A nanobody against a bacterial helix-turn-helix domain

The target, a helix-turn-helix domain protein from Alphaproteobacteria: MSAPQIIRTPGGEELVVLPRAEYEALVDRADHQAEDADDTAIYDARKAELAAGGVVLPPEVSAAILRGESRLKAIRNWRDETQLHLNFKTGISQGYLSDLESGRRTGTPETIAKLAQALNVPVEWLS

The starting binder, a nanobody of 113 residues: QVQLQESGGGLVQAGGSLRLSCAASGNSYSLDVLGWYRQAPGKEREFVAAINRGGNTDYADSVKGRFTISRDNAKNTVYLQMNSLKPEDTAVYYCASAGLKYWGQGTQVTVSS

Folding the sequences together gives this model.
């Protein structure tokens, strides 16, 4: 690999002369960095779908689960629901909701069904 | 058992204010959260606001900044201060307890243009 040639113009500018193949390789590397960012987002969404047990979830929900949120919390936030409003609608206390979202407790099928109905999502999104 | 009684509804001009009250009698864990739903003619009932005994509140986006919910735990009474009223706020307003277990009879709010 030889050092690049430098050409000095009458105005004092320095121009770098590269083989066309080297210039095109630099451009391709820059383009692949942008494409790699998009591929990472797709990979993260697929990883979240597998963590959710193969159920297709909205991308925002899948991403939140991948970042460590419980499925219940991710879906509740996606619906713009507070624990207070969910308590009001379902009668399930905020303390119990907090326990379910932290994993300290596992919800009964009845409780999960109430939550799915109140959040207007299929029950399998919460199981 | 538990009874919820609303008061304070009426007719008001757009831009005006009303204050609704809901007095709860009886004792139930569902009174830990009290709140308001409203229903306009031909529309589904919609959430307005809720408050717990600790004073935490939640509001529907359509009323945020205009309505304020508060409660007096000693009187077991919840209040809805409604400011900057619009014709779209016209509805029957219902007080309800957690789990929507108990409901009041409703109070009519009419906002004229």
């Amino acid at each position: 690999m030889s050092a690049p040639q430098i050409i000095r113009t009458p105005g004092g500018e320095e121009l770098v002369v590269l083989p066309r193949a080297e210039y095109e390789a630099l451009v391709d590397r820059a383009d692949h960095q942008a494409e790699d960012a998009d591929d990472t987002a797709i990979y993260d969404a697929r990883k979240a779908e597998l963590a959710a047990g193969g159920v297709v979830l909205p991308p925002e929900v899948s991403a939140a689960i991948l970042r460590g949120e419980s499925r219940l919390k991710a879906i509740r936030n996606w619906r713009d629901e507070t624990q207070l409003h969910l308590n009001f609608k379902t009668g399930i206390s905020q303390g119990y909701l907090s326990d379910l979202e932290s994993g300290r407790r596992t919800g009964t099928p009845e409780t999960i069904a109430k939550l799915a109905q109140a959040l207007n999502v299929p029950v399998e999104w919460l199981s | 058992q538990v009874q919820l009684q609303e008061s304070g509804g009426g007719l008001v001009q757009a831009g005006g204010s009303l204050r609704l009250s809901c007095a709860a009698s009886g004792n139930s864990y569902s009174l830990d959260v009290l709140g308001w739903y409203r229903q306009a003619p031909g529309k589904e009932r919609e959430f307005v606001a809720a408050i717990n005994r600790g004073g935490n509140t939640d509001y529907a986006d359509s009323v945020k900044g205009r309505f304020t919910i508060s409660r007096d735990n000693a009187k077991n009474t919840v209040y809805l201060q409604m400011n900057s009223l619009k014709p779209e706020d016209t509805a029957v307003y219902y007080c309800a307890s957690a789990g929507l277990k108990y409901w009041g009879q409703g109070t009519q709010v009419t906002v004229s243009s």

The site comprised target residues L84, H85, N87, F88, K89, T90 and Q94 in helices, and T82 and G91 in loops. At the start, binder residues V33, Y37, F47, A50, A96 and L100 surrounded target F88, whose backbone formed a hydrogen bond with that of binder G99. In CDR2, N52 and D58 made hydrogen bonds to target Q94 and T82, respectively. Numbering runs sequentially along each chain and follows no antibody scheme.

All structures and outcomes here were computed, and none was tested by experiment. Each trial altered the incumbent, the best design so far, and was compared with it.

In the first trial, the T57V/A98Y/G99Y variant was predicted to be far less able to bind the target. T57 in CDR2 had grazed target L84, while in CDR3 A98 had lain lightly against N87, F88 and G91, and G99 had made its backbone bond. The variant could not be placed reliably. Two adjacent tyrosines may have crowded CDR3, but the three mutations could not be judged separately.

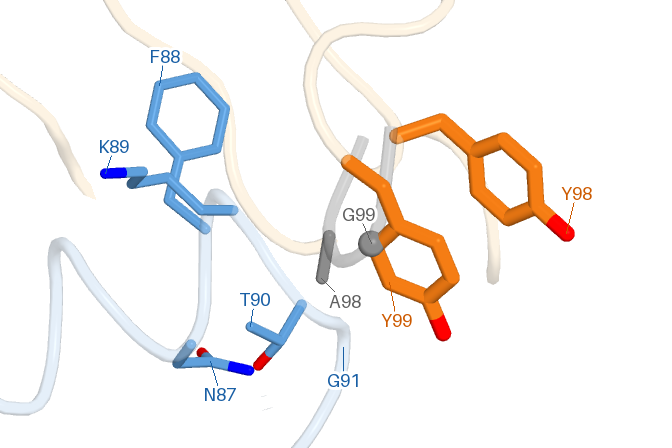
G99Y and A98Y beside target N87 through G91, with old side chains in gray, new ones in orange and target residues in blue. These views use one predicted model apiece and draw its polar contacts as dashes; a bond that most other predictions lack is treated as absent in the text.

For mutant A96M, predicted target binding was greatly diminished. The methyl group of A96, at the base of CDR3, had rested against target F88, and with methionine the modelled complex became uncertain. The longer side chain probably claimed space that the ring needed.

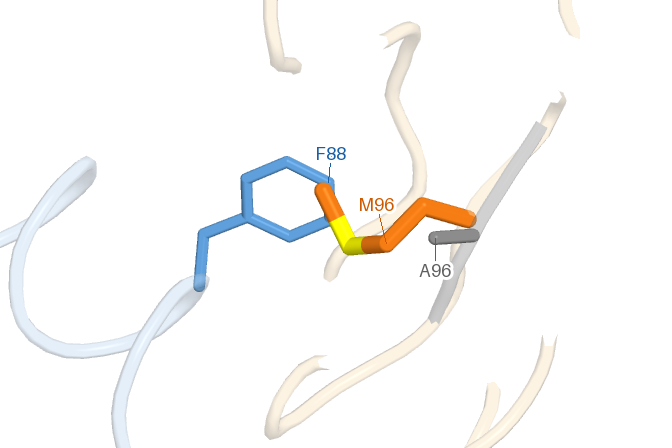
A96M near target F88, with the variant laid onto the incumbent's pose.

Per the model, G99Y alone probably impaired recognition of the target severely. No dependable binding geometry remained, so this mutation could do great harm without its partners from the first trial. Glycine allows close approaches and backbone angles that other residues resist, and the bond to target F88 may have relied on that freedom.

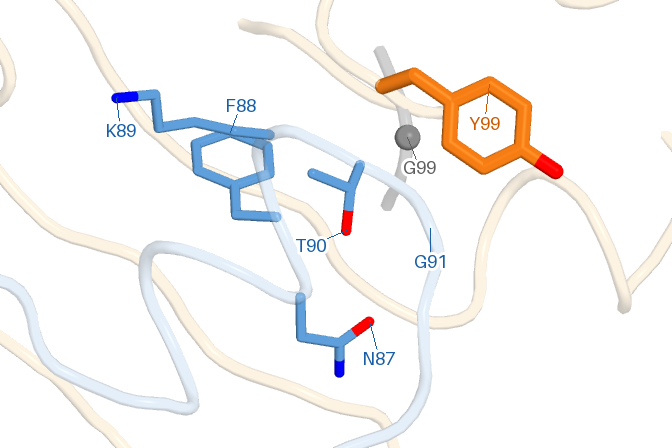
G99Y beside target N87, F88, K89, T90 and G91.

The V33L/S97M/G99Q variant was expected to leave the binder less able to bind. V33 in CDR1 had lain against target L84 and F88, and S97 in CDR3 had just reached F88. All three replacements added bulk near that ring, and the variant's position was unresolved. The loss of G99 was a plausible cause, though not an isolated one.

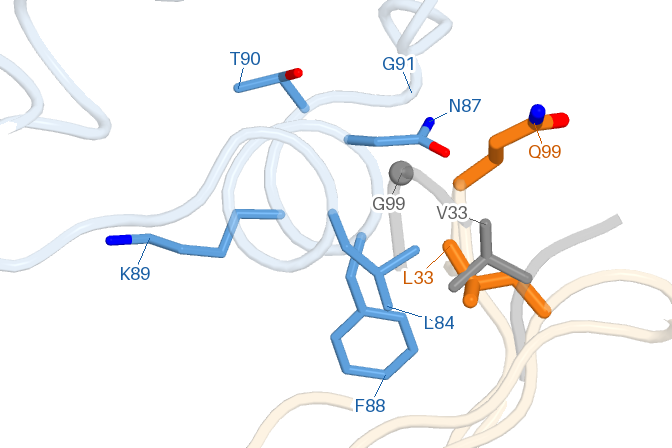
V33L and G99Q with target L84 and N87 through G91.

With D58Y/A96V/G99E, computed binding fell steeply. Binder D58 had touched target T82 and L84 besides making its hydrogen bond, and A96 and G99 had both met F88. No trustworthy arrangement emerged to show what replaced these contacts. Since two of the positions had already resisted enlargement, the result said little about tyrosine at 58.

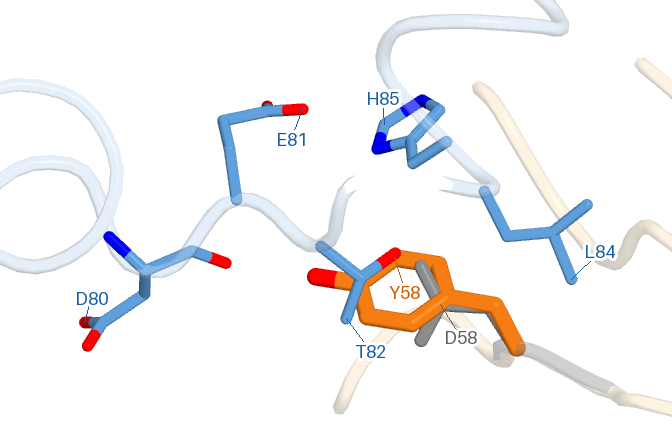
D58Y near target D80, E81, T82, L84 and H85, with the variant superimposed on the incumbent's pose.

The model suggested that V33N/G35M/A98L greatly impaired recognition. Asparagine put a polar amide where valine had met target L84 and F88, while methionine and leucine enlarged residues that had only skimmed F88. The docking was too uncertain to give new contacts, and either polarity or crowding could have been responsible.

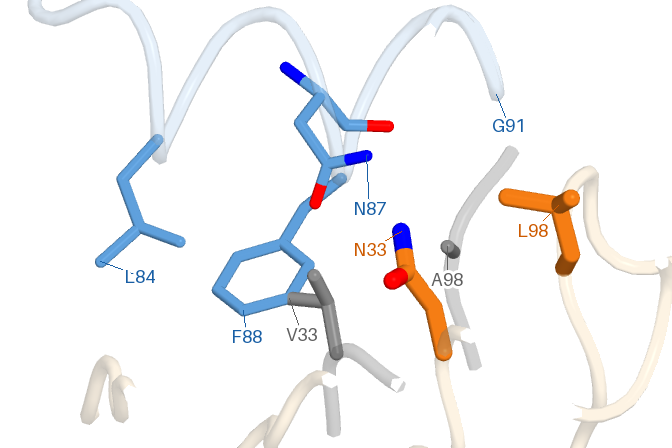
V33N and A98L with target L84, N87, F88 and G91.

The G99L variant was predicted to be much less able to bind. As with tyrosine, the complex held by glycine's backbone bond to target F88 gave way to an ill-defined one. That aliphatic and aromatic replacements fared alike suggested a need for glycine's small size or flexibility.

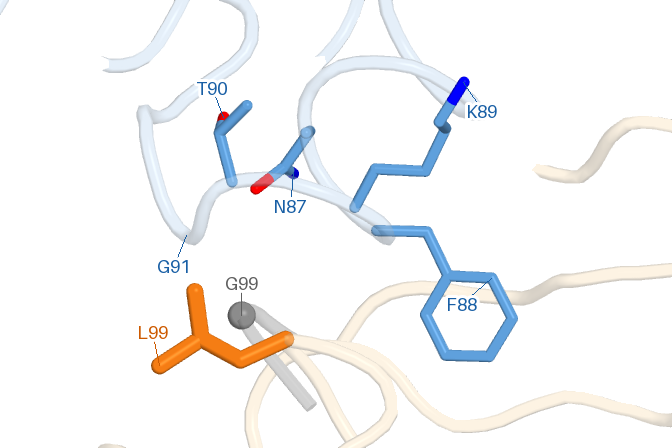
G99L beside target N87 through G91.

For mutant S97F, modelled binding was diminished. Serine had made only glancing contact with target F88. A phenylalanine might in principle stack with that ring, but no settled orientation was found, perhaps because the bulk disturbed the shape of CDR3.

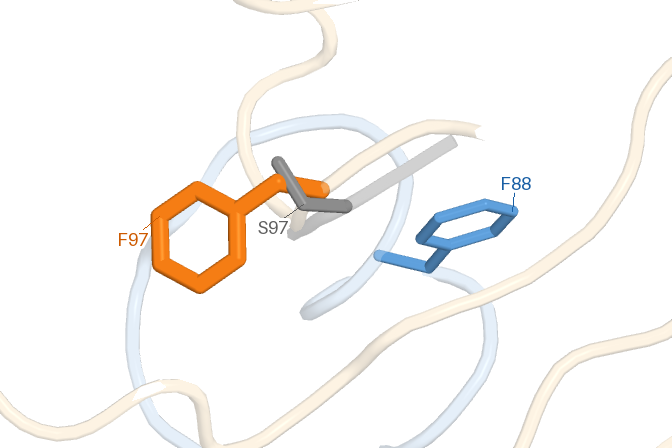
S97F near target F88.

Per the model, D58S probably left recognition intact. Serine kept the hydrogen bond to target T82 and the contact with L84, giving up only the close packing against T82. A hydroxyl could apparently stand in for the carboxylate, so negative charge seemed unnecessary here. With no clear gain, the mutation was not kept.

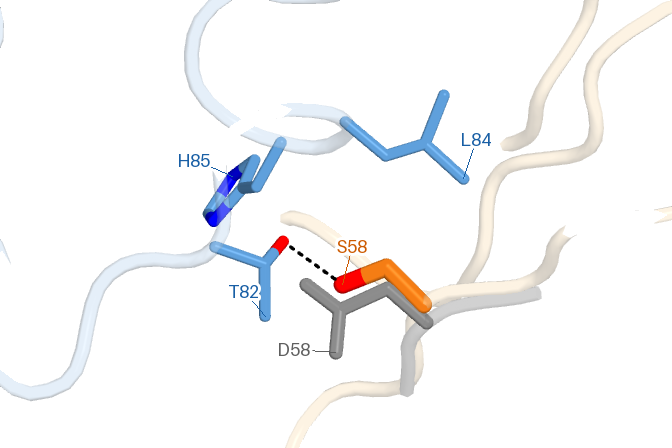
D58S with target T82, L84 and H85.

The G35S variant was thought, from the prediction, to be less able to bind. G35 in CDR1 had lain just within reach of target F88, and with serine the binder had no reliable placement. The absence of a side chain may have been what left room for the ring.

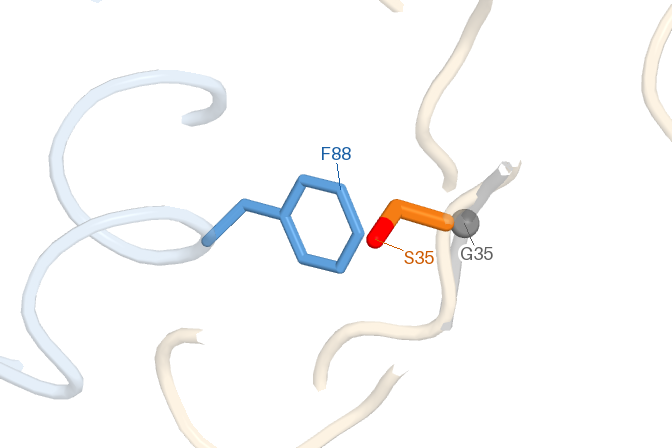
G35S near target F88, with the variant overlaid on the incumbent's pose.

In mutant N52F, predicted binding was preserved. The asparagine's hydrogen bond to target Q94 disappeared, and the phenylalanine merely brushed L84. Either that bond contributed little or the new nonpolar contact offset its loss. The incumbent retained N52.

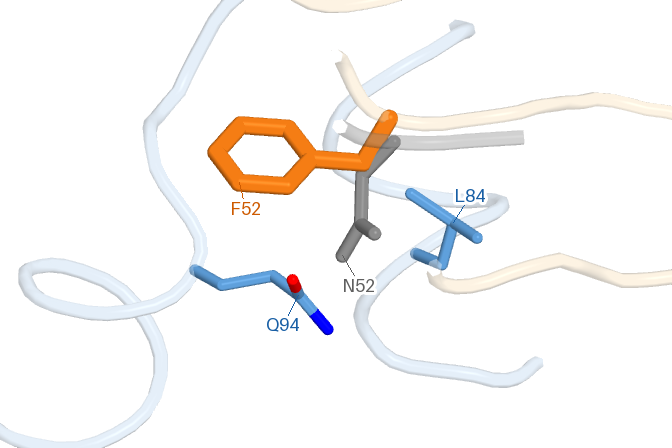
N52F with target L84 and Q94.

According to the model, A50P/I51M/T57I probably left recognition about as it was. Proline at 50 reached target L84 as well as F88, where alanine had met only F88. M51 gained a faint contact with L84, and I57 touched it as lightly as threonine had. Binder D58 meanwhile lost its hold on L84, so gains and losses may have cancelled. None of these CDR2 mutations was adopted.

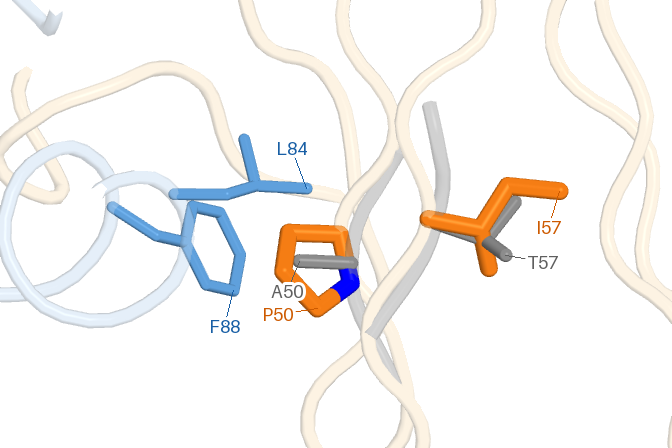
A50P and T57I with target L84 and F88.

The A50V variant was predicted to be far better able to bind the target. Valine kept alanine's contact with target F88 and extended to L84, while binder N52 also settled against L84 and D58 withdrew from it. The branched, nonpolar side chain probably filled a gap between two hydrophobic target residues. Proline had reached the same pair, in other company, without benefit, so the exact fit presumably mattered. A50V became the incumbent.

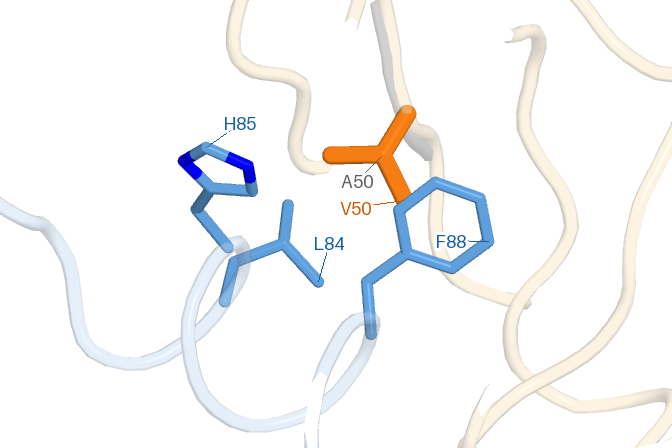
A50V with target L84, H85 and F88.

For mutant V33T, computed binding was enhanced. Threonine has nearly the shape of valine, with a hydroxyl in place of one methyl. It stayed against target F88 and exchanged the contact with L84 for packing and a hydrogen bond with N87. Gaining a polar partner without adding bulk was the likely advantage, and T33 joined V50 in the incumbent.

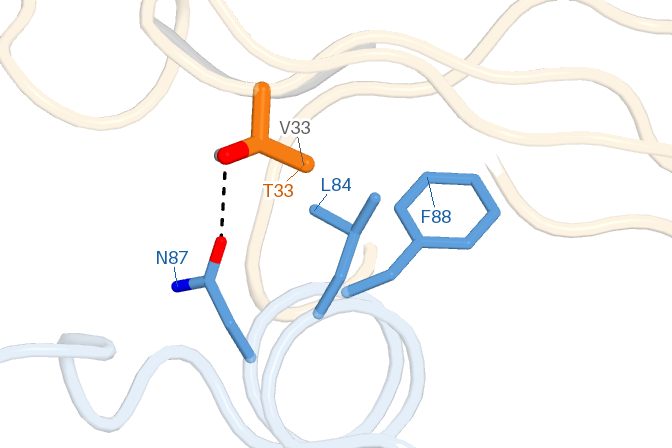
V33T with target L84, N87 and F88.

Per the model, T33I/V50A/A98P probably weakened recognition severely. Isoleucine removed the hydroxyl at the position bonded to target N87, alanine undid the valine that spanned L84 and F88, and proline constrained the CDR3 backbone. The resulting complex was poorly defined. Losing both earlier gains may have been enough, leaving the effect of proline unknown.

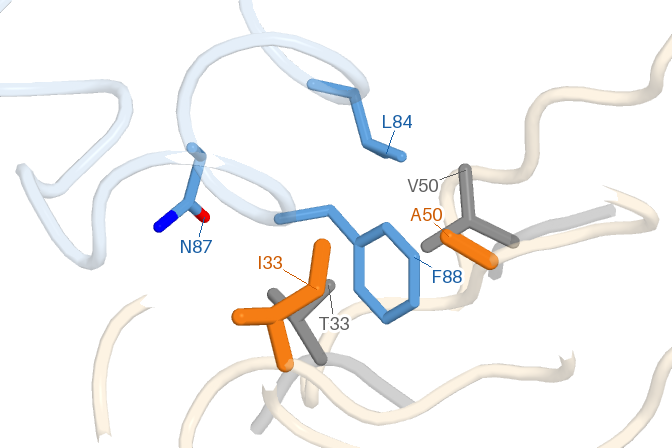
T33I and V50A with target L84, N87 and F88.

The G54D/N56D/D58T variant was expected to be better able to bind. In this stretch of CDR2, position 54 made no lasting target contact before or after, and position 56 continued to graze L84. T58 kept the hydrogen bond and packing with target T82 and added contact with H85. That was the visible gain, but the aspartates might have contributed through charge or loop shape, and no trial separated them. All three mutations entered the incumbent.

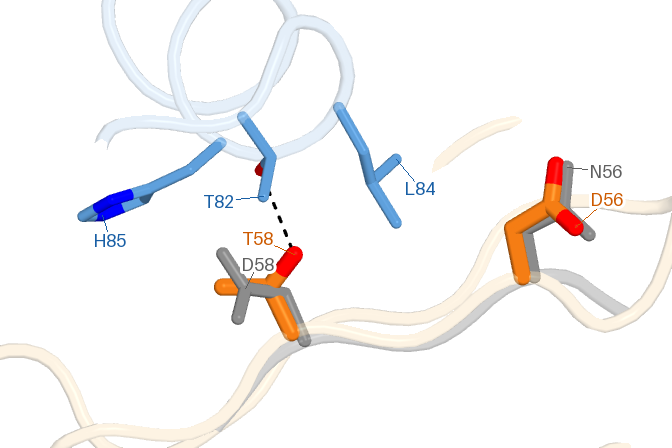
D58T and N56D with target T82, L84 and H85.

With T33A/V50A/A98G, predicted binding was sharply diminished. Both alanines still met target F88, but position 33 lost N87 and position 50 lost L84, while G98 no longer grazed N87. Backbone hydrogen bonds that the incumbent had by then acquired, from binder G99 to target N87 and from binder L100 to target F88, also vanished. New contacts of T58 with target L84 and of L100 with target K89 did not compensate. Trimming three side chains together seemed to have loosened the fit.

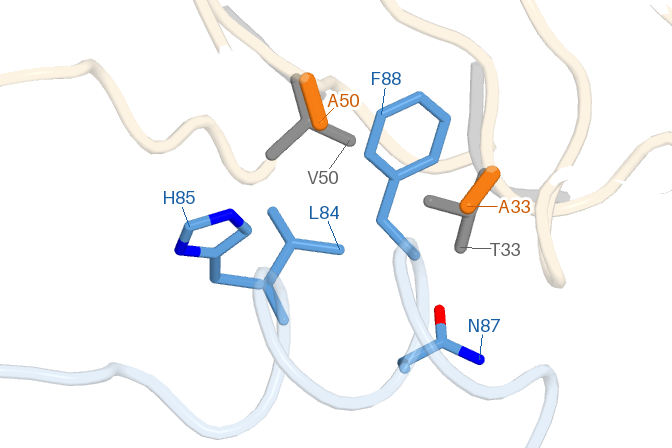
T33A and V50A with target L84, H85, N87 and F88.

The model indicated that T33Y greatly impaired recognition. Threonine had fitted against target N87 and F88, whereas the tyrosine variant could not be positioned with any certainty. Tyrosine also carries a hydroxyl, but at the end of a large ring, probably too far out to reproduce the bond to N87.

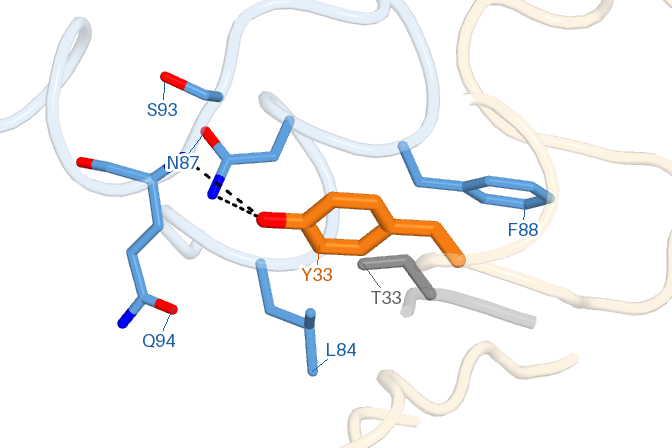
T33Y with target L84, N87, F88, S93 and Q94.

The G35A variant was predicted to be far less able to bind. Alanine pressed on target F88 where glycine had scarcely reached it, and binder A98 also closed on that residue. However, binder F47 lost F88, T33 lost its packing against target N87, and G99 lost its backbone bond to N87. A single methyl group apparently upset the seating of the ring, in keeping with the result for serine.

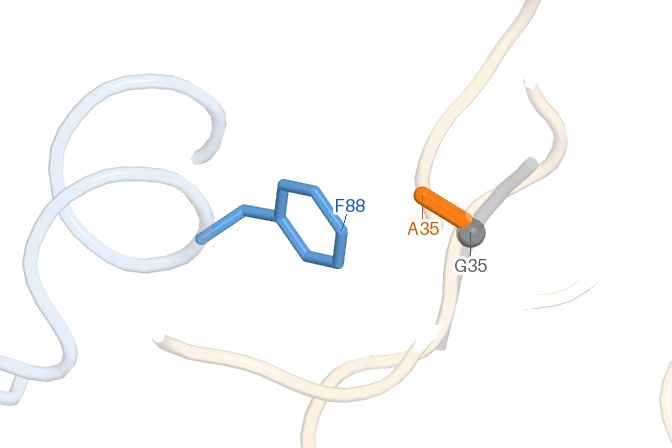
G35A near target F88.

The best design overall carried V33T/A50V/G54D/N56D/D58T. It was predicted to bind far better than the starting nanobody, and its interface was modelled with confidence.

Its sequence: QVQLQESGGGLVQAGGSLRLSCAASGNSYSLDTLGWYRQAPGKEREFVAVINRDGDTTYADSVKGRFTISRDNAKNTVYLQMNSLKPEDTAVYYCASAGLKYWGQGTQVTVSS

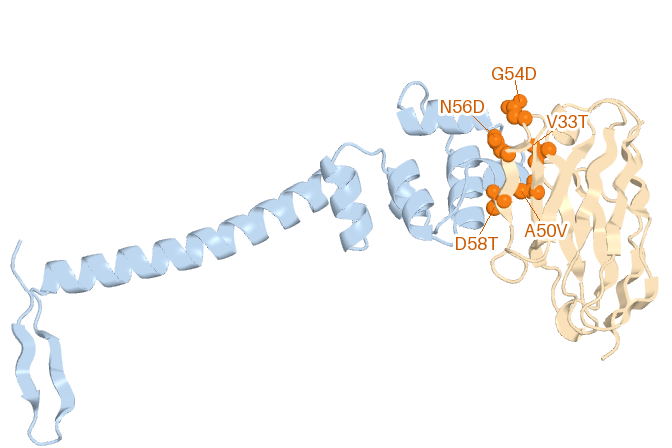
The whole final complex, with the target in pale blue, the binder in pale orange and side chains that differ from the start as orange spheres.

The predictions favored a binder that enclosed target F88 closely without crowding it. Binder T33, V50, A96 and L100 lined that space, together with the framework aromatics Y37 and F47, although Y37, F47 and L100 were never varied. Position 50 was best served by valine, a compact hydrophobe spanning target L84 and F88, and position 33 by threonine, small enough to sit beside F88 while bonding to N87. The backbones of G99 and L100 fastened CDR3 to the end of the target helix at N87 and F88.

The edge of the site was more permissive. Position 58 suited a short hydrogen-bonding partner for target T82, with threonine, adopted alongside D54 and D56, also reaching H85. The bond from binder N52 to target Q94 appeared replaceable. The predictions favored keeping glycine at 35 and 99, and avoiding large side chains at 33, 96 and 97, as well as a return to alanine at 50. Position 98 was changed only in combinations, all of which fared poorly, so alanine remained the cautious choice there.